# Binding a strand and a helix on an RNase A-like domain

A protein surface that mixes exposed backbone, nonpolar side chains and positive charges poses an awkward problem: a binder must cover the greasy parts while replacing the hydrogen bonds that polar groups would otherwise make with water. Here that surface is a strand and an adjoining helix of an RNase A-like domain-containing protein from Erwiniaceae, and the partner is an 83-residue minibinder. All structures and outcomes are a model's predictions of binding, computed rather than measured.

Target sequence: MREHESATSFKPGGHTLSTHIGKSDSELLARFGTNKRLQLSTTFIDVRIAEDAISKALFANRSTIKTVLAGGKHGARLTLRHPVGKIVGYGFKRGSDRRIVMTNVRVVIEFQKYNGKLYYILTAFPDI

Starting binder: NLAEELRNKWSLRIKYTSSNGTEITLDFAFDSKDSKDVRQVVADLLKLDISRATIRLKREGEPDDLAEIFIRTEDEIIEYIKQ

The binder's second strand pairs with the target's strand along R77, T79 and R81, while binder N20 reaches target A60 and N61. Each round applies mutations to the template, the best design so far, and compares the result with it. Mutations always refer to the binder.

## The paired strand and its surroundings

Round 1 tests Y16→E + D27→E. Binder Y16 only grazes target T64, and D27 pairs its backbone with target R77. The variant ranks far worse, and the model cannot place it reliably. Glutamate can make the same backbone bonds as aspartate, so trading an aromatic ring for a charge at position 16 is the likelier cause, though the mutations are not separated.

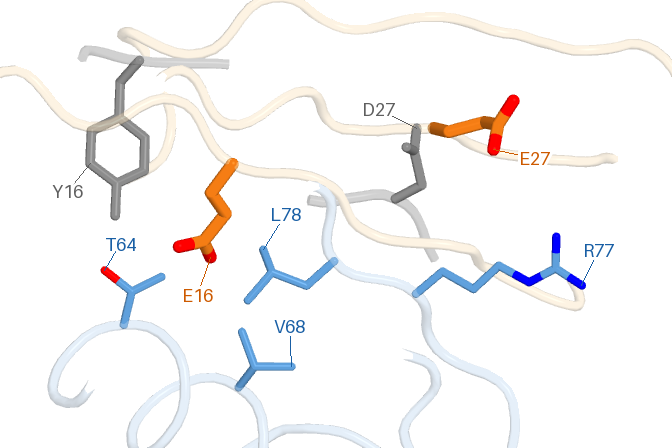
Y16→E + D27→E near target T64, V68, R77 and L78, with old side chains gray, new ones orange and target residues blue. Throughout, dashed lines are the polar contacts of just the one model drawn; only those that persist from model to model count as bonds in the text.

In round 2, I14→M + D34→E alters two residues with no steady target contact. The pair is predicted to be advantageous and becomes the template. M14 stays clear of the target, while E34 brushes target K73 and H74. Elsewhere, binder E23 gains a salt bridge to target R81, binder V41 and L45 meet target V68 and T64 respectively, and binder D37 loses its salt bridge to target K73. A small repositioning may explain the gain.

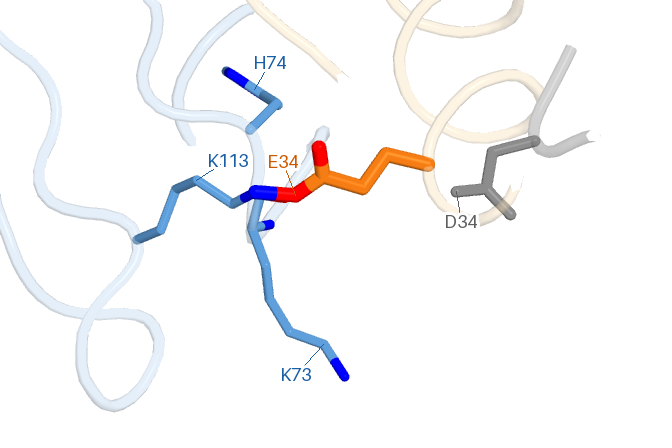
D34→E near target K73, H74 and K113.

Round 3 combines N20→E + E23→S + L26→R + F28→Y. On the target, the original residues respectively hydrogen-bond to A60 and N61, engage R81, cover V68 and L78, and rest on A76. The modelled interface deteriorates sharply. Binder R26 and Y28 retain those contacts, but E20 loses the hydrogen bonds, S23 keeps only backbone pairing, and V41 and L45 leave the target helix. Placing a charge against nonpolar residues is probably one of several costs.

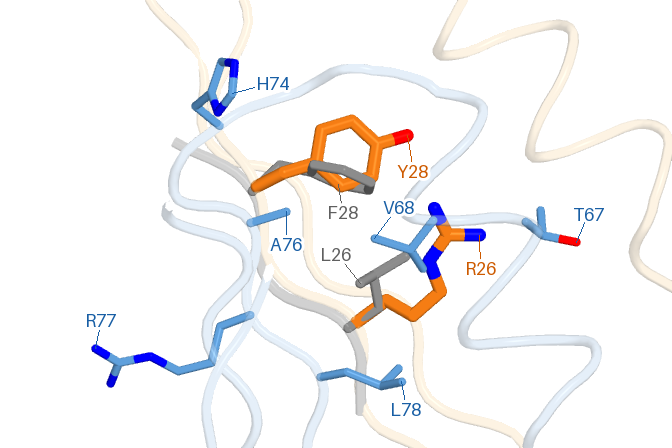
L26→R + F28→Y beside target V68, A76 and L78.

Round 4 makes L26→M + F28→Q, again replacing the residues over target V68, L78 and A76. This design ranks worse. Binder M26 holds L78 but loses V68, and Q28 lies against target K73 and A76. Binder V41 and L45 disengage, although I24 and L48 gain contacts. Leucine and phenylalanine probably fill this space better than their more flexible replacements.

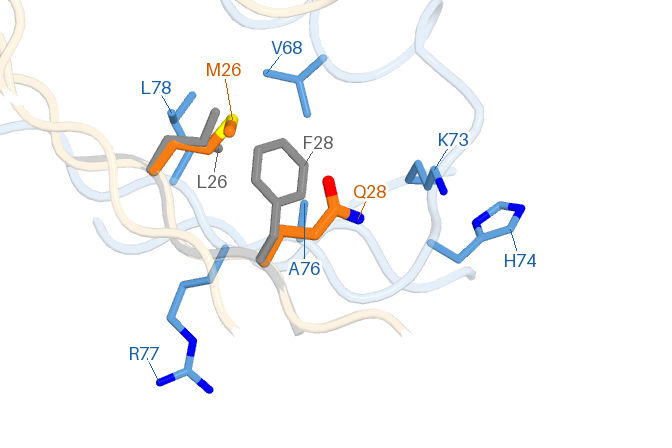
L26→M + F28→Q beside target V68, K73, A76 and L78.

## Along the target helix

Round 5 introduces K36→E + V41→I. Binder K36 has no lasting contact, whereas V41 sits against target V68 and G71. The modelled interface improves, and both mutations carry forward. E36 makes no steady contact either, and I41 now meets target G71 and K73. Target T64 gains a hydrogen bond from binder Y16 and contacts with binder I24 and L48. The extra methylene may reseat the helix, or the added negative charge may suit this basic region.

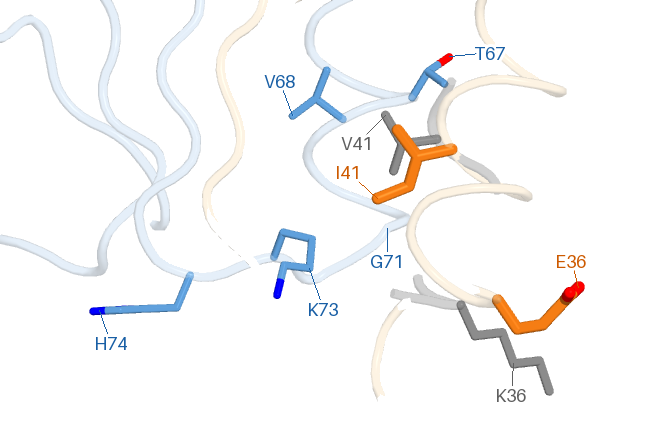
V41→I + K36→E near target V68, G71 and K73.

Round 6 applies Y16→N + T22→H + I24→T + L48→R. Binder Y16, I24 and L48 converge on target T64, with I24 also covering target L78 and L80, while binder T22 hydrogen-bonds to target N61 and H82. The combination is predicted to be severely damaging, and no trustworthy complex emerges. Making so much of the contact surface polar is a plausible cause, but no single mutation can be blamed.

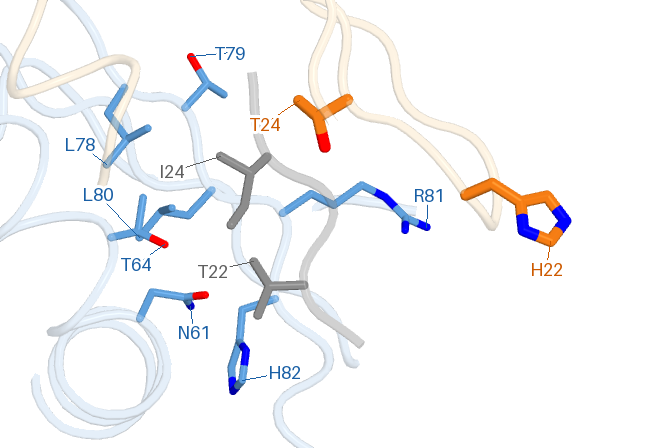
T22→H + I24→T, overlaid on the template's pose, near target N61, T64, L80 and H82.

## The turn and the strand opposite target R81

Round 7 brings G21→H + E23→P. Binder G21 skims target R81 and P83, and E23 engages R81 through both backbone and side chain. The design ranks much worse, with no dependable binding geometry. Proline lacks the amide hydrogen used in strand pairing, and histidine may resist a backbone shape that glycine adopts easily.

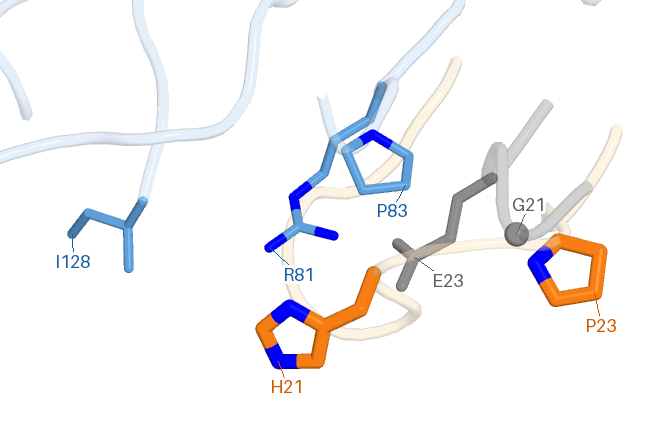
G21→H + E23→P, overlaid on the template's pose, near target R81 and P83.

In round 8, N20→A + L45→V replaces the asparagine bonded to target A60 and N61 and the leucine lying on target T64 and T67. A large deterioration follows in the model. Binder A20 only brushes the target, and V45 has no steady contact with it. Both side chains appear too short, and alanine has no amide to supply the lost bonds.

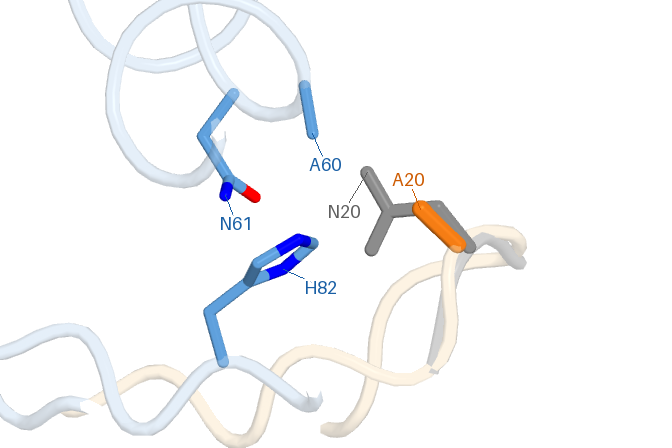
N20→A near target A60, N61 and H82.

Round 9 tests E23→R + D27→L + L45→A + L48→I. Binder E23 and D27 pair with target R81 and R77, while L45 and L48 cover target S63, T64 and T67 between them. The variant ranks far below the template. Backbone pairing survives, but binder R23 puts a positive charge beside target R81, A45 hardly reaches target T67, and I48 loses contact. Repulsion and poorer coverage of the helix could both contribute.

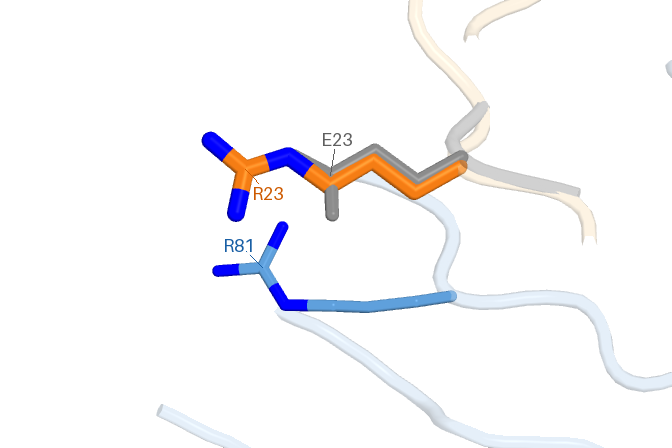
E23→R beside target R81.

Round 10 makes E23→Y + F28→W, changing the salt-bridge partner of target R81 and the ring against target K73 and A76. These mutations are predicted to be strongly damaging, and the binder's position becomes uncertain. The larger rings may not fit, though there are no reliable contacts to confirm it.

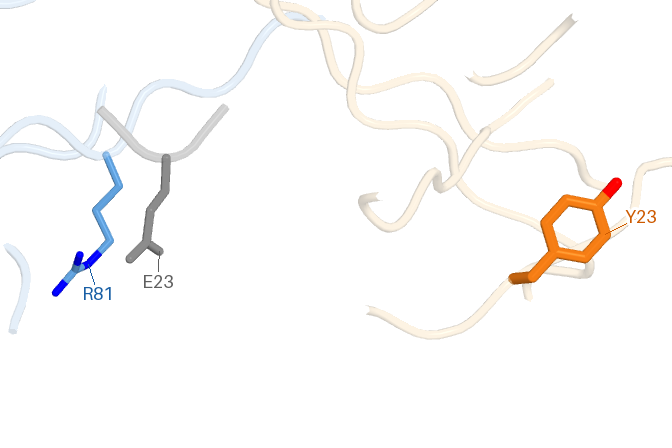
E23→Y, overlaid on the template's pose, beside target R81.

Round 11 pairs E23→I + D27→N. Both original residues make backbone bonds to the target strand, and E23 adds its salt bridge to target R81. The change is predicted to be tolerated, and the template stays. The backbone bonds persist, and binder I23 lies against R81 without the charge pair. That salt bridge therefore seems dispensable, at least when the replacement suits a strand, as β-branched isoleucine does.

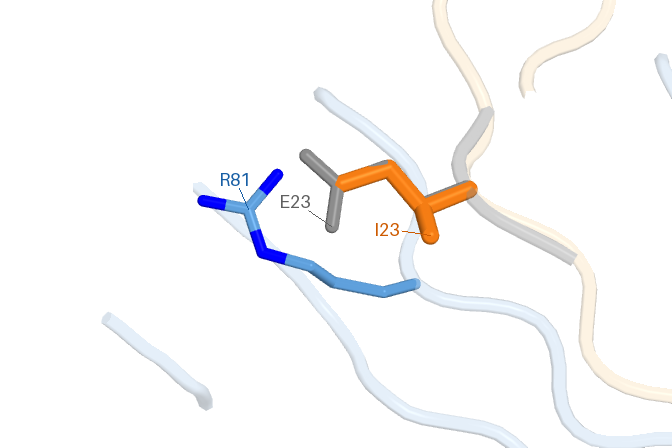
E23→I beside target R81.

## The flanks of the paired strand

In round 12, Y16→N + E34→Q changes the hydrogen-bond partner of target T64 and a glutamate that by now forms a salt bridge with target K73. The design ranks far worse and cannot be positioned with confidence. Asparagine has less reach than tyrosine, and glutamine has no charge. Each replacement of binder Y16 so far has accompanied this result, which implicates the tyrosine without isolating it.

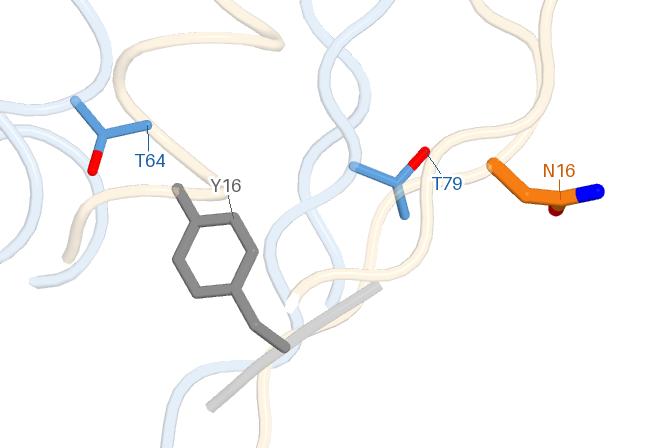
Y16→N, overlaid on the template's pose, near target T64 and T79.

Round 13 combines T22→S + A29→S + S35→G + R39→K. Binder T22 hydrogen-bonds to target N61 and H82 and also touches target L80 and R81. Binder A29 grazes target K73, and the other two lack steady contacts. The variant ranks better and becomes the template. Binder S22 keeps the hydrogen bonds with less packing, S29 gains a backbone hydrogen bond to K73, and N20 settles against target A60. G35 and K39 stay clear. Dropping threonine's methyl may let the turn sit closer, but the credit belongs to the set.

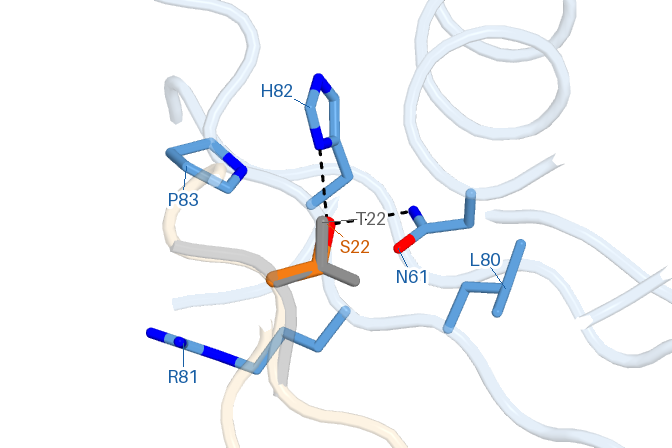
T22→S near target N61, L80 and H82.

Round 14 tries S29→D + I41→V. Both residues contact target K73, and I41 also covers target G71. The ranking is essentially unchanged, so the template stands. Binder D29 preserves the backbone hydrogen bond, while V41 touches only G71. Isoleucine's extra reach appears unnecessary here, unless the new negative charge compensates for its loss.

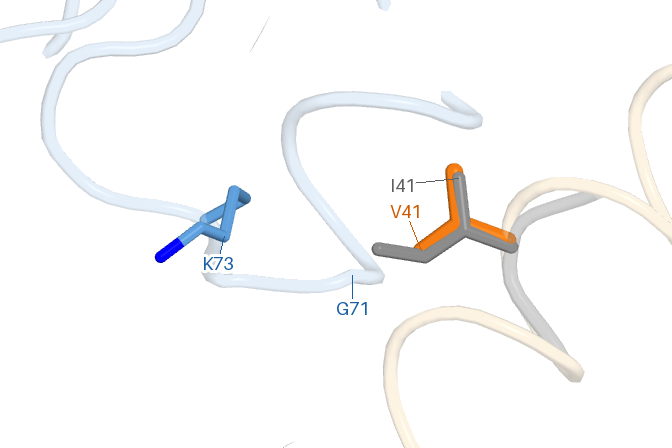
I41→V beside target G71 and K73.

## Between the target's helix and strand

Round 15 introduces S18→Q + L45→S. Binder S18 lightly touches target N61, and L45 covers target T64 and T67. The modelled interface deteriorates greatly. Binder Q18 gains a hydrogen bond to T64, but S45 scarcely reaches T67, and N20 loses its bond to N61 and its close fit against target A60. The new bond apparently cannot offset an uncovered helix and a disturbed turn.

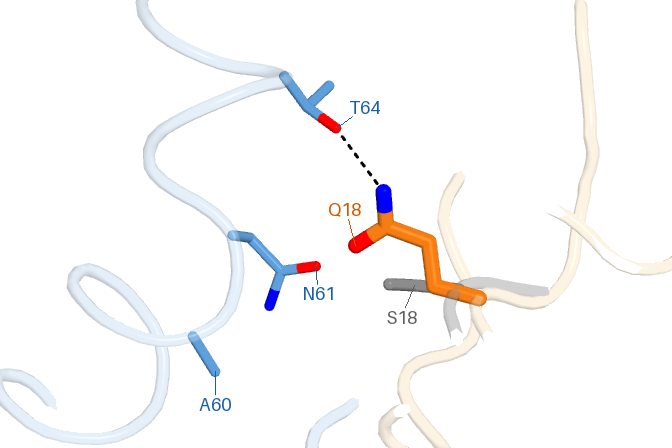
S18→Q near target A60, N61 and T64.

Round 16 applies S22→Q + L48→T to the serine bonded to target N61 and H82 and the leucine against target S63 and T64. The pair is predicted to be very damaging. Binder Q22 keeps the hydrogen bonds and adds packing, yet N20 pulls away from target A60, Y16 loses its bond to T64, and T48 makes no steady contact. Glutamine may crowd the turn, while threonine seems unable to span the gap.

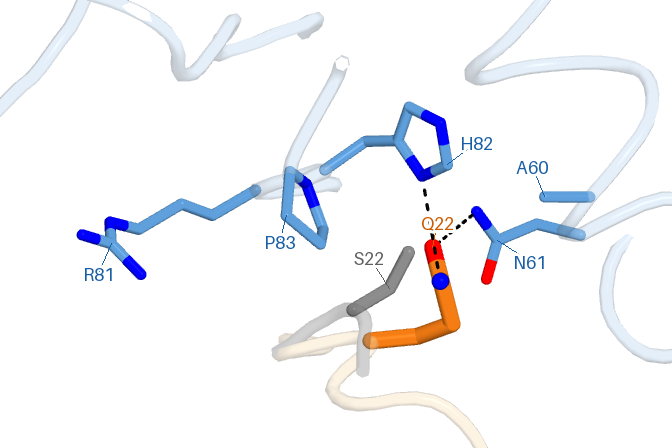
S22→Q near target A60, N61 and H82.

In round 17, D27→N + K82→R changes the backbone partner of target R77 and a binder lysine with no lasting target contact. The mutations are predicted to be tolerated, leaving the template in place. Binder N27 pairs as before, and R82 stays off the interface. As in round 11, position 27 appears not to need its charge.

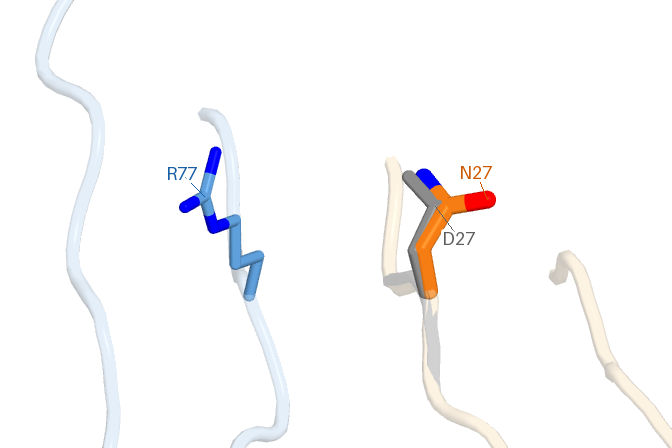
D27→N beside target R77.

Round 18 tests E23→L + I24→L + D44→S + L45→N. On the target, these residues respectively engage R81, rest on L80, graze T67, and cover T64 and T67. The variant ranks much worse. Binder L23 keeps the backbone pairing without the salt bridge, L24 spreads to target T64 and L78, and S44 and N45 only skim the helix. Since the salt bridge was dispensable in round 11, the loss of leucine at position 45 is the stronger suspect.

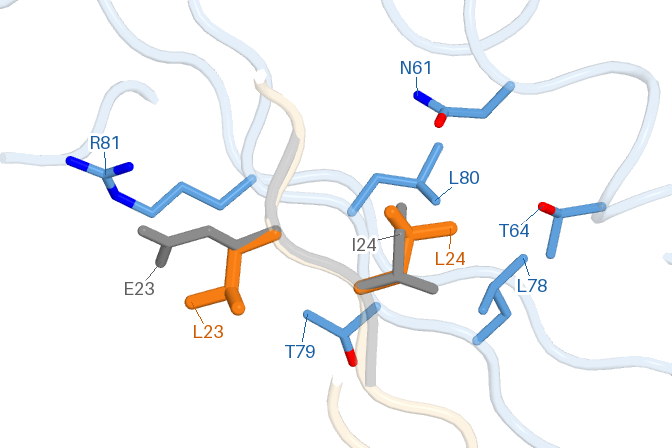
E23→L + I24→L near target T64, L78, L80 and R81.

## The interface as a whole

The best design is the template from round 13, carrying I14→M + T22→S + A29→S + D34→E + S35→G + K36→E + R39→K + V41→I. It ranks far better than the start, and its interface is predicted with confidence.

Final binder: NLAEELRNKWSLRMKYTSSNGSEITLDFSFDSKEGEDVKQIVADLLKLDISRATIRLKREGEPDDLAEIFIRTEDEIIEYIKQ

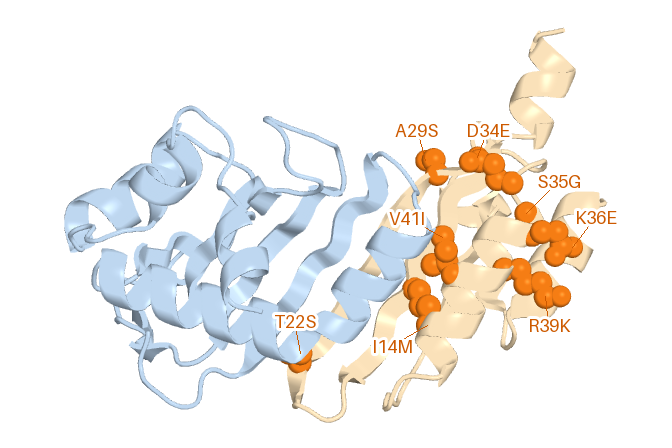
The final complex, with the target pale blue, the binder pale orange and the side chains that differ from the start as orange spheres.

Because mutations always came in groups, preferences at single positions remain inferences. The predictions favor an unbroken strand that pairs binder positions 23, 25 and 27 with target R81, T79 and R77. Glutamate or isoleucine serves at 23, and aspartate or asparagine at 27. At one end, they favor binder N20 and a small hydroxyl side chain at 22, together bonding to target A60, N61 and H82. At the other, target K73 receives a backbone hydrogen bond from binder position 29 and a salt bridge from binder E34.

Beside the strand, the predictions favor nonpolar coverage: binder I24 on target L80, L26 on target V68 and L78, F28 on target K73 and A76, and isoleucine or valine at 41 on target G71. The target helix around S63, T64 and T67 is best matched by binder L45 and L48, with binder Y16 hydrogen-bonding to T64, and every variant that replaces any of these three ranks far worse. The modelled results argue against short or polar replacements for those leucines, loss of the tyrosine, larger side chains at binder positions 20 to 22, proline in the paired strand, and positive charge facing target R81 or the nonpolar patch.